A tyrosine on a strand of the target, an outer membrane protein beta-barrel domain-containing protein from Parashewanella, lay between the site's N-terminal helix and a tryptophan-bearing loop. The starting design, a helical minibinder of 93 residues, touched all three. All structures and binding outcomes here were computed, and none was measured.

Target: MKSLTAVALIISSVLLSSQAQADSANGVAIKAGSAGAGIEYYTGISDNVNLRFGINGFNYDDDFTENDITYEAEIQLRSASVVFDYHPWDSSSFRLSAGAYYNGNKVNAAAQAIDGEYEFNGDVYQVEDVASADGKIEFKKVAPYIGFGWSASPTSTSSWAFNLDIGAFYQDTPESQLNVTCGAALEQTLCDQLLADVRIEQDKLEEDIQEYKWYPVVTLGVLYRF

Starting design: HHHHSFLEKIFDMLLDKDLQLSNVRKGLPAMFKLEGLSDEEANKKGEIYFKIVEKNFDDDEKMDKFAILQMAYAINRTKETFKKLTSYLDSLA

Predicted starting complex, target first:
Amino acid sequence: MKSLTAVALIISSVLLSSQAQADSANGVAIKAGSAGAGIEYYTGISDNVNLRFGINGFNYDDDFTENDITYEAEIQLRSASVVFDYHPWDSSSFRLSAGAYYNGNKVNAAAQAIDGEYEFNGDVYQVEDVASADGKIEFKKVAPYIGFGWSASPTSTSSWAFNLDIGAFYQDTPESQLNVTCGAALEQTLCDQLLADVRIEQDKLEEDIQEYKWYPVVTLGVLYRF
Amino acid sequence: HHHHSFLEKIFDMLLDKDLQLSNVRKGLPAMFKLEGLSDEEANKKGEIYFKIVEKNFDDDEKMDKFAILQMAYAINRTKETFKKLTSYLDSLA
């Protein structure tokens, strides 16, 4: 059998079964993992396929000091998801998953400088040379997801199930911003050098993060079906 | 590359005959339910067509045409797409 024919038979058979299903098996789950803590709503499409909608969130704030400059760092995990689950075997909890994430994850950092020194591209600048410095890493909003895992088997009659998901979404190359403003008294030639050093530092950062196009999703959850 | 054999096994599983026939066995009764038959009559007619597909499963050209006609009905349910699918399956009987 050709691979395209096999996929077409699965898809068309699932589409017919889902359209003919009068009753939906529904559920809600709580989950925690690499995308943060979240809630999912499940709806049955067929005996062995479900659709789930999720939202995730997590905040982590930390202050750290480097060269007597305090940096305020924030990691925001924010996402929403639409995922299809396929159970190849009716008596197994194993599932294959595909869908999409809306990726709102962000990393922010801002300098809180009264004293200390900045370093950009290996060059050192004093506090008064820099009026402000902040950085941000953002990701592509819509990201396809693929994964596998375990949940309630198609033949299970239990209202409760443990969920495990292992997968990834493709966030493409992250975008970074490194925003630095010259101090008011900084001489123009030195300001030009500062901004050039910042641009080089940003280019190095973007080169370093280009390999992180896939965001790993590992989650544990508890599903209640009704 | 060889250490990623899990993905290859997943793709090989999707080509498995028993898995494919299990999906077809769920879809064929569903088409009759969508056309208004009772669950009992839809399952009875669906099983008849399932046996026809099972008999012809190893014929790639017949399965290709069945897949196309079933997809056409699944995405656009009309009397024409239903008739094309059922007439083809009847011809394989």

Each design was made from the baseline, the best design up to that point, and compared with it.

## Design 1: N23S

Predicted affinity was higher with N23S, in the binder's second helix. Asparagine had hydrogen-bonded to target Y86. Serine kept that bond, touched target I10 and made a backbone hydrogen bond to target S13, perhaps because a shorter side chain fitted better between helix and strand. The binder's first helix also gained contact with target W214. This design became the baseline.

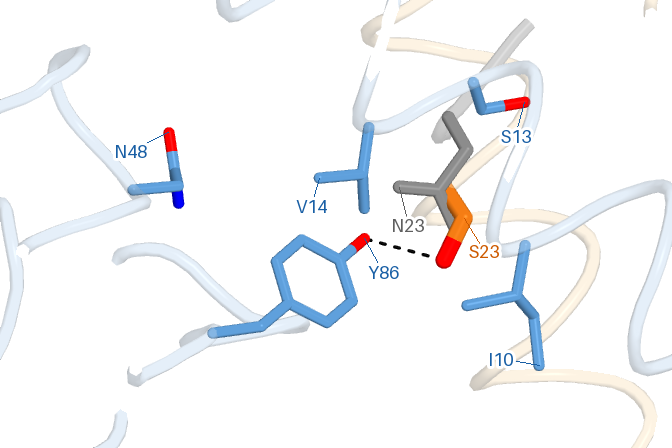
N23S near target I10, S13 and Y86, with the old side chain gray, the new one orange and target residues blue. Throughout, dashed lines are the polar contacts of just the one model drawn; the text counts only contacts that most of the models share.

## Design 2: Q70M and Y73D

Q70M and Y73D, in the fourth helix, came out far behind in the prediction. Q70 had hydrogen-bonded to target S12 and S13, and Y73 had rested against target L16. The variant could not be placed reliably, so its contacts were unknown. Losing either the polar bonds or the aromatic cover could have been responsible.

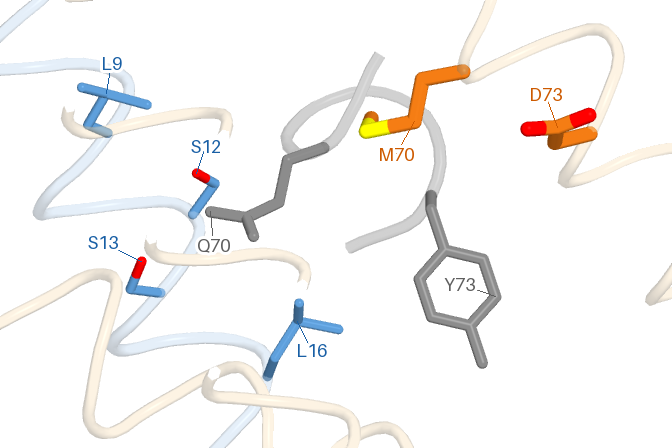
Q70M and Y73D laid onto the earlier design's pose, near target S12, S13 and L16.

## Design 3: M13L and A30Y

The modelled interface deteriorated with M13L and A30Y. In the first helix, leucine kept methionine's contact with target F148 and added F94. In the second, tyrosine kept alanine's contacts with target L16 and S17 and added A20. These gains did not explain the decline.

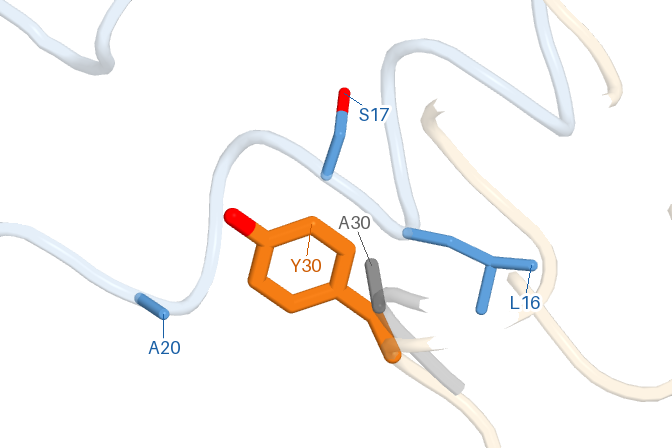
A30Y beside target L16, S17 and A20.

## Design 4: L19F and M71F

Together, L19F and M71F were predicted to be strongly deleterious. Binder F19 extended leucine's contacts with target I10, P88 and W89 to Y86 and L96. Binder F71 touched only target S12, whereas methionine had also reached A8 and I11. The first helix lost contacts too, suggesting that one or both rigid rings disturbed the fit.

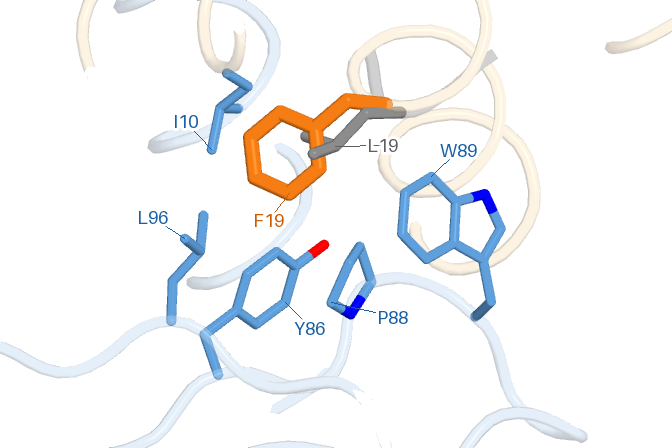
L19F among target I10, Y86, P88, W89 and L96.

## Design 5: S23F

S23F lowered predicted affinity sharply. Phenylalanine reached target V14 but, lacking a hydroxyl, gave up the hydrogen bond to Y86. Binder L19 also lost target I10 and P88. The ring was probably too bulky for this spot.

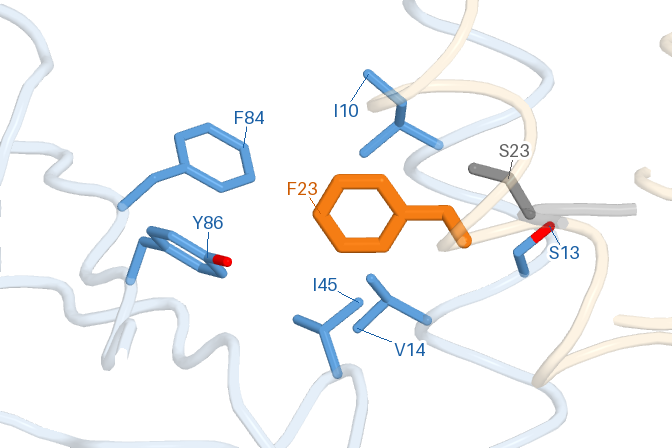
S23F near target I10, S13, V14 and Y86.

## Design 6: M13K

With M13K, the design came out behind in the prediction. Methionine had lain against target F148, while lysine found no lasting partner, and neighbouring binder residues lost target I146 and W214. A charge was probably ill suited to this hydrophobic strand surface.

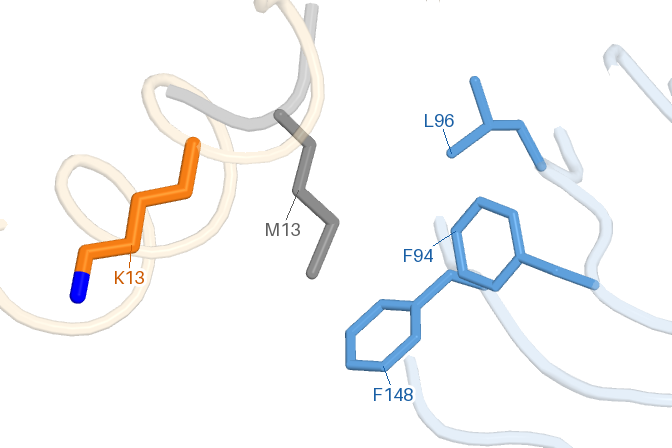
M13K near target F94, L96 and F148.

## Design 7: K26M

Predicted affinity was lower for K26M, in the second helix. Lysine had formed a salt bridge with target D90 and a hydrogen bond to the backbone of P88. Methionine made neither, only touching target N48 and Y86. This loop seemed to favor a hydrogen-bond donor.

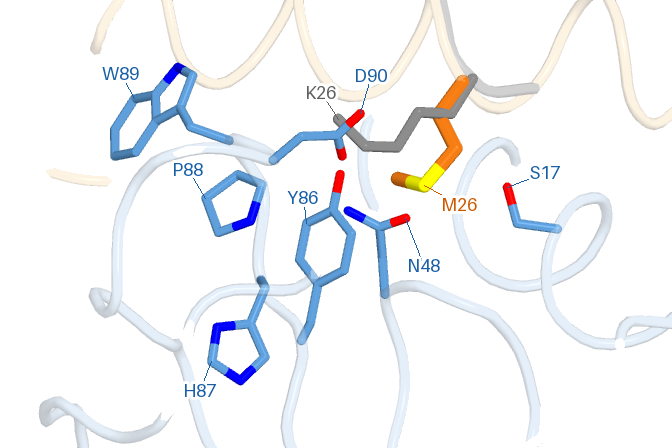
K26M near target N48, Y86, P88 and D90.

## Design 8: Q20I

Q20I, also in the second helix, was predicted to be neutral. Isoleucine kept glutamine's contacts with target A6 and I10 and added L9, but binder V24 and M63 lost L9. The changes may have cancelled out, and the swap was not kept.

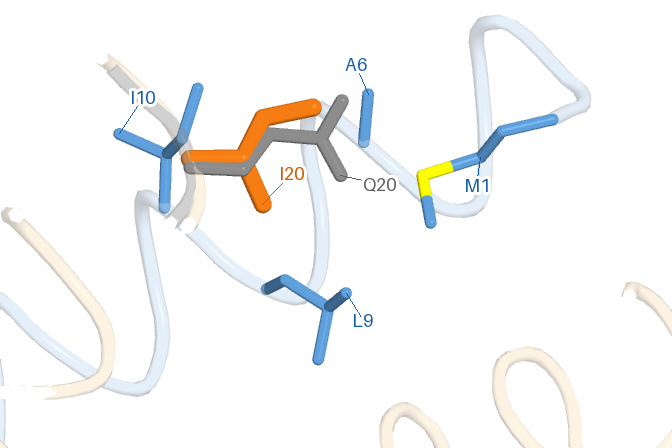
Q20I beside target A6, L9 and I10.

## Design 9: D64S

The modelled interface was about as good with D64S, in the fourth helix. Serine hydrogen-bonded to target T5 as aspartate had, so the negative charge appeared dispensable. The baseline stayed as it was.

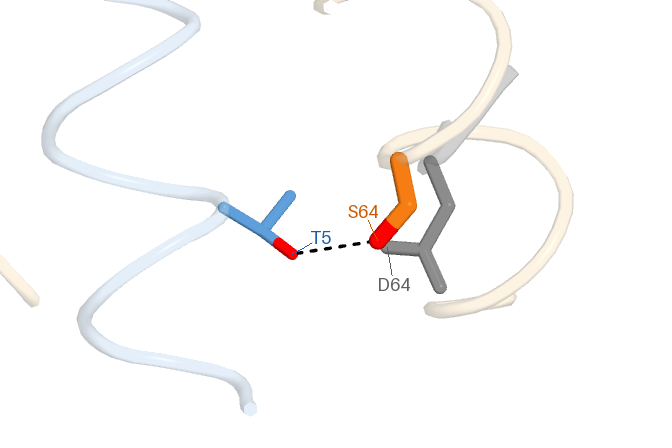
D64S beside target T5.

## Design 10: Q20G and Q70Y

Combining Q20G with Q70Y made the modelled interface deteriorate greatly. Glycine gave up target A6 and I10. Tyrosine added target L9 and still hydrogen-bonded to S13, but no longer to S12. Binder S22 and K26 lost their bonds to the target's P88 backbone. Glycine may also have loosened the helix, though neither swap was tried alone.

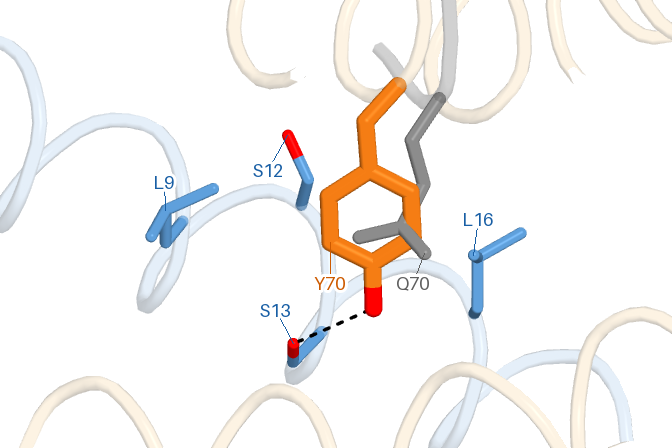
Q70Y against target L9, S12, S13 and L16.

## Design 11: I75A

I75A left predicted affinity essentially unchanged. This fourth-helix isoleucine had only grazed target L15, and alanine made no consistent contact, so there was probably little to lose. The swap was not carried forward.

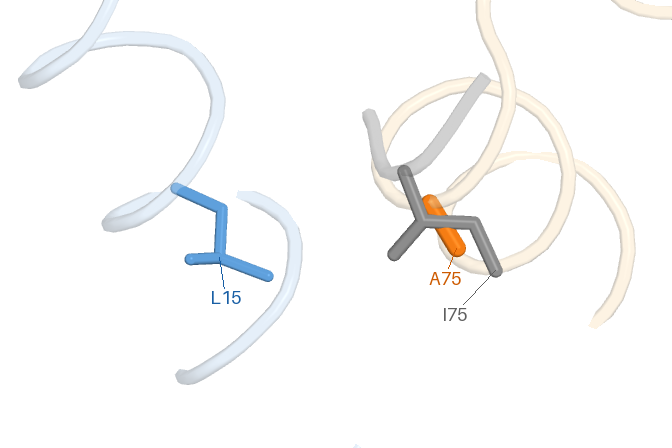
I75A near target L15.

## Design 12: S23N and K26P

The pair S23N and K26P was predicted to be highly deleterious. The restored asparagine touched target I10 but lacked serine's bonds to Y86 and S13. Proline lost lysine's links to target P88 and D90, and the binder shifted position. Proline cannot donate a backbone hydrogen bond and may have distorted the helix, but its effect was not isolated.

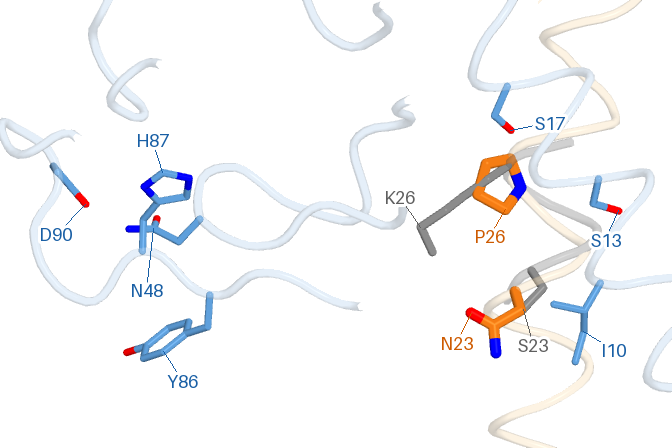
K26P and S23N near target I10, S17, Y86 and D90.

## Design 13: I10W, K26Q and A30P

I10W, K26Q and A30P together came out ahead in the prediction. In the binder's first helix, tryptophan kept isoleucine's contacts with target I146 and G147, traded F148 for L96 and hydrogen-bonded to the G147 backbone. Glycine's lack of a side chain plausibly left room for the ring.

Glutamine gave up the salt bridge to target D90 but, unlike methionine earlier, hydrogen-bonded to N48 and the backbone of H87 and P88. Proline added target A20 to alanine's contacts. No single swap could be credited, and all three entered the baseline.

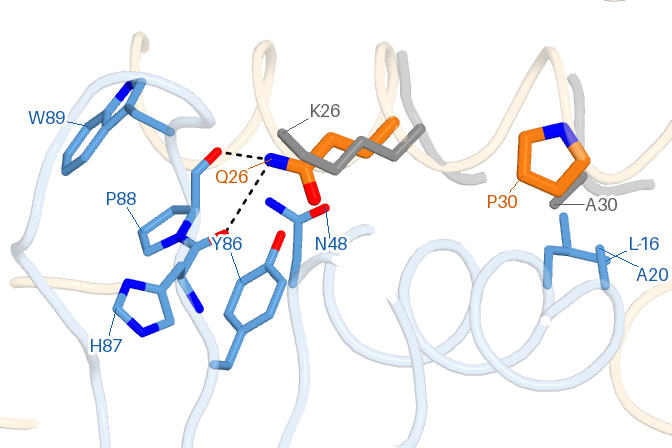
K26Q and A30P near target L16, A20, N48, H87 and P88.

## Design 14: S23T and Q26K

The modelled interface improved with S23T and Q26K. Threonine kept the hydrogen bond to target Y86 and also leaned against that residue, probably through its extra methyl, though the backbone bond to S13 disappeared. Lysine regained the salt bridge to target D90 while giving up glutamine's bonds to N48 and H87. Binder D18 gained a hydrogen bond to target W89. Either swap might have driven the gain, and both were kept.

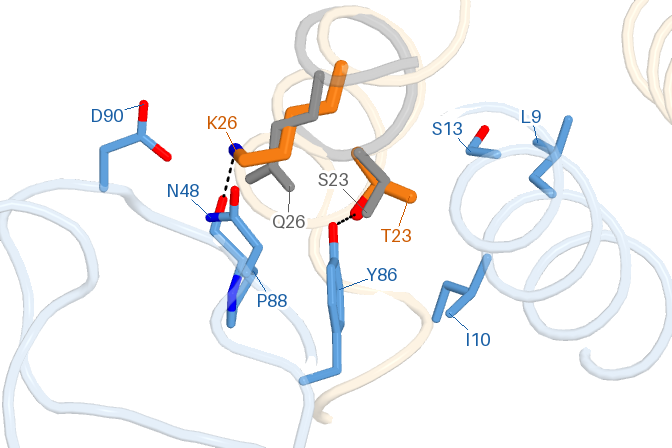
Q26K and S23T near target I10, Y86, P88 and D90.

## Design 15: F6P, L15F and P30D

Predicted affinity was much lower with F6P, L15F and P30D. Binder F6 had covered target I146, F148, I166 and G167, all of which proline abandoned. Binder F15 touched target S3 and A6 in place of M1. Aspartate kept proline's contacts and added a hydrogen bond to target S17. Losing F6 seemed the likeliest cause, though the swaps were not separated.

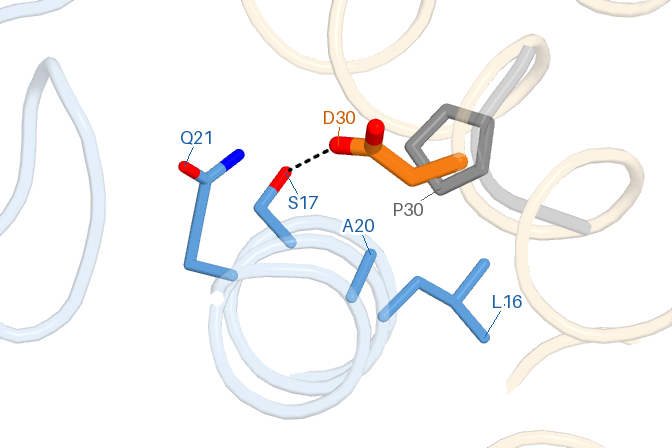
P30D beside target L16, S17 and A20.

## Design 16: L14V

L14V, in the first helix, came out level in the prediction. Leucine had touched target I10 and L96, whereas the shorter valine touched A6. The position seemed to tolerate either, and the baseline was retained.

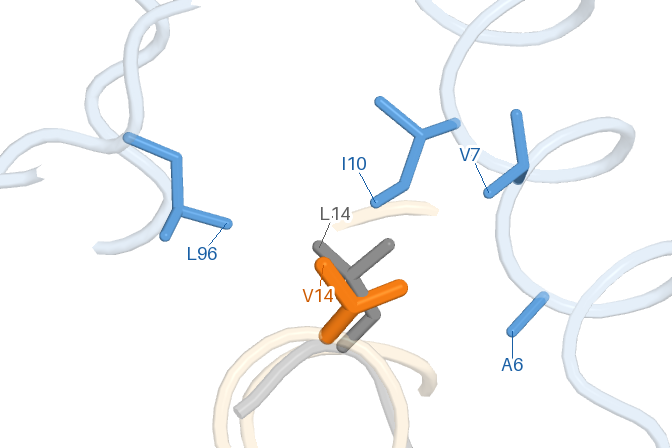
L14V near target A6, I10 and L96.

## What the target wants

Design 14 was the best overall, with a confidently modelled interface and predicted affinity far higher than at the start. Its net swaps were I10W, N23T and A30P.

Final design: HHHHSFLEKWFDMLLDKDLQLSTVRKGLPPMFKLEGLSDEEANKKGEIYFKIVEKNFDDDEKMDKFAILQMAYAINRTKETFKKLTSYLDSLA

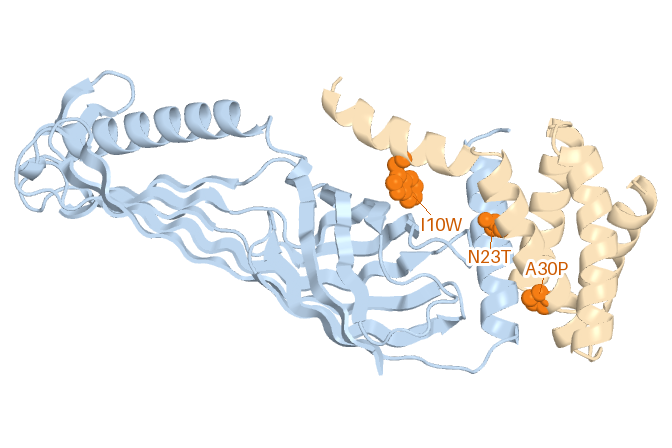
The final complex, with the target pale blue, the binder pale orange and side chains that differ from the start as orange spheres.

The predictions favored a small hydroxyl side chain at binder position 23, facing target Y86, and a hydrogen-bond donor at 26, lysine or glutamine, facing the loop around target P88. On the target's strands they favored hydrophobic side chains, with binder F6, W10 and M13 covering the patch around I146, G147 and F148.

Along the target's helix, the best model used binder P30 and Y73 against L16, Q70 to bond with S12 and S13, and M71 against A8 and I11. These preferences, like those for F6 and W10, rested on combined swaps and were less certain. Binder positions 14, 20, 64 and 75 each tolerated the single swap tried.

The predictions argued against a bulky ring at binder position 23, lysine at 13 and a nonpolar side chain at 26. More tentatively, they disfavored proline at 6, glycine at 20 and added rings at 19 or 71.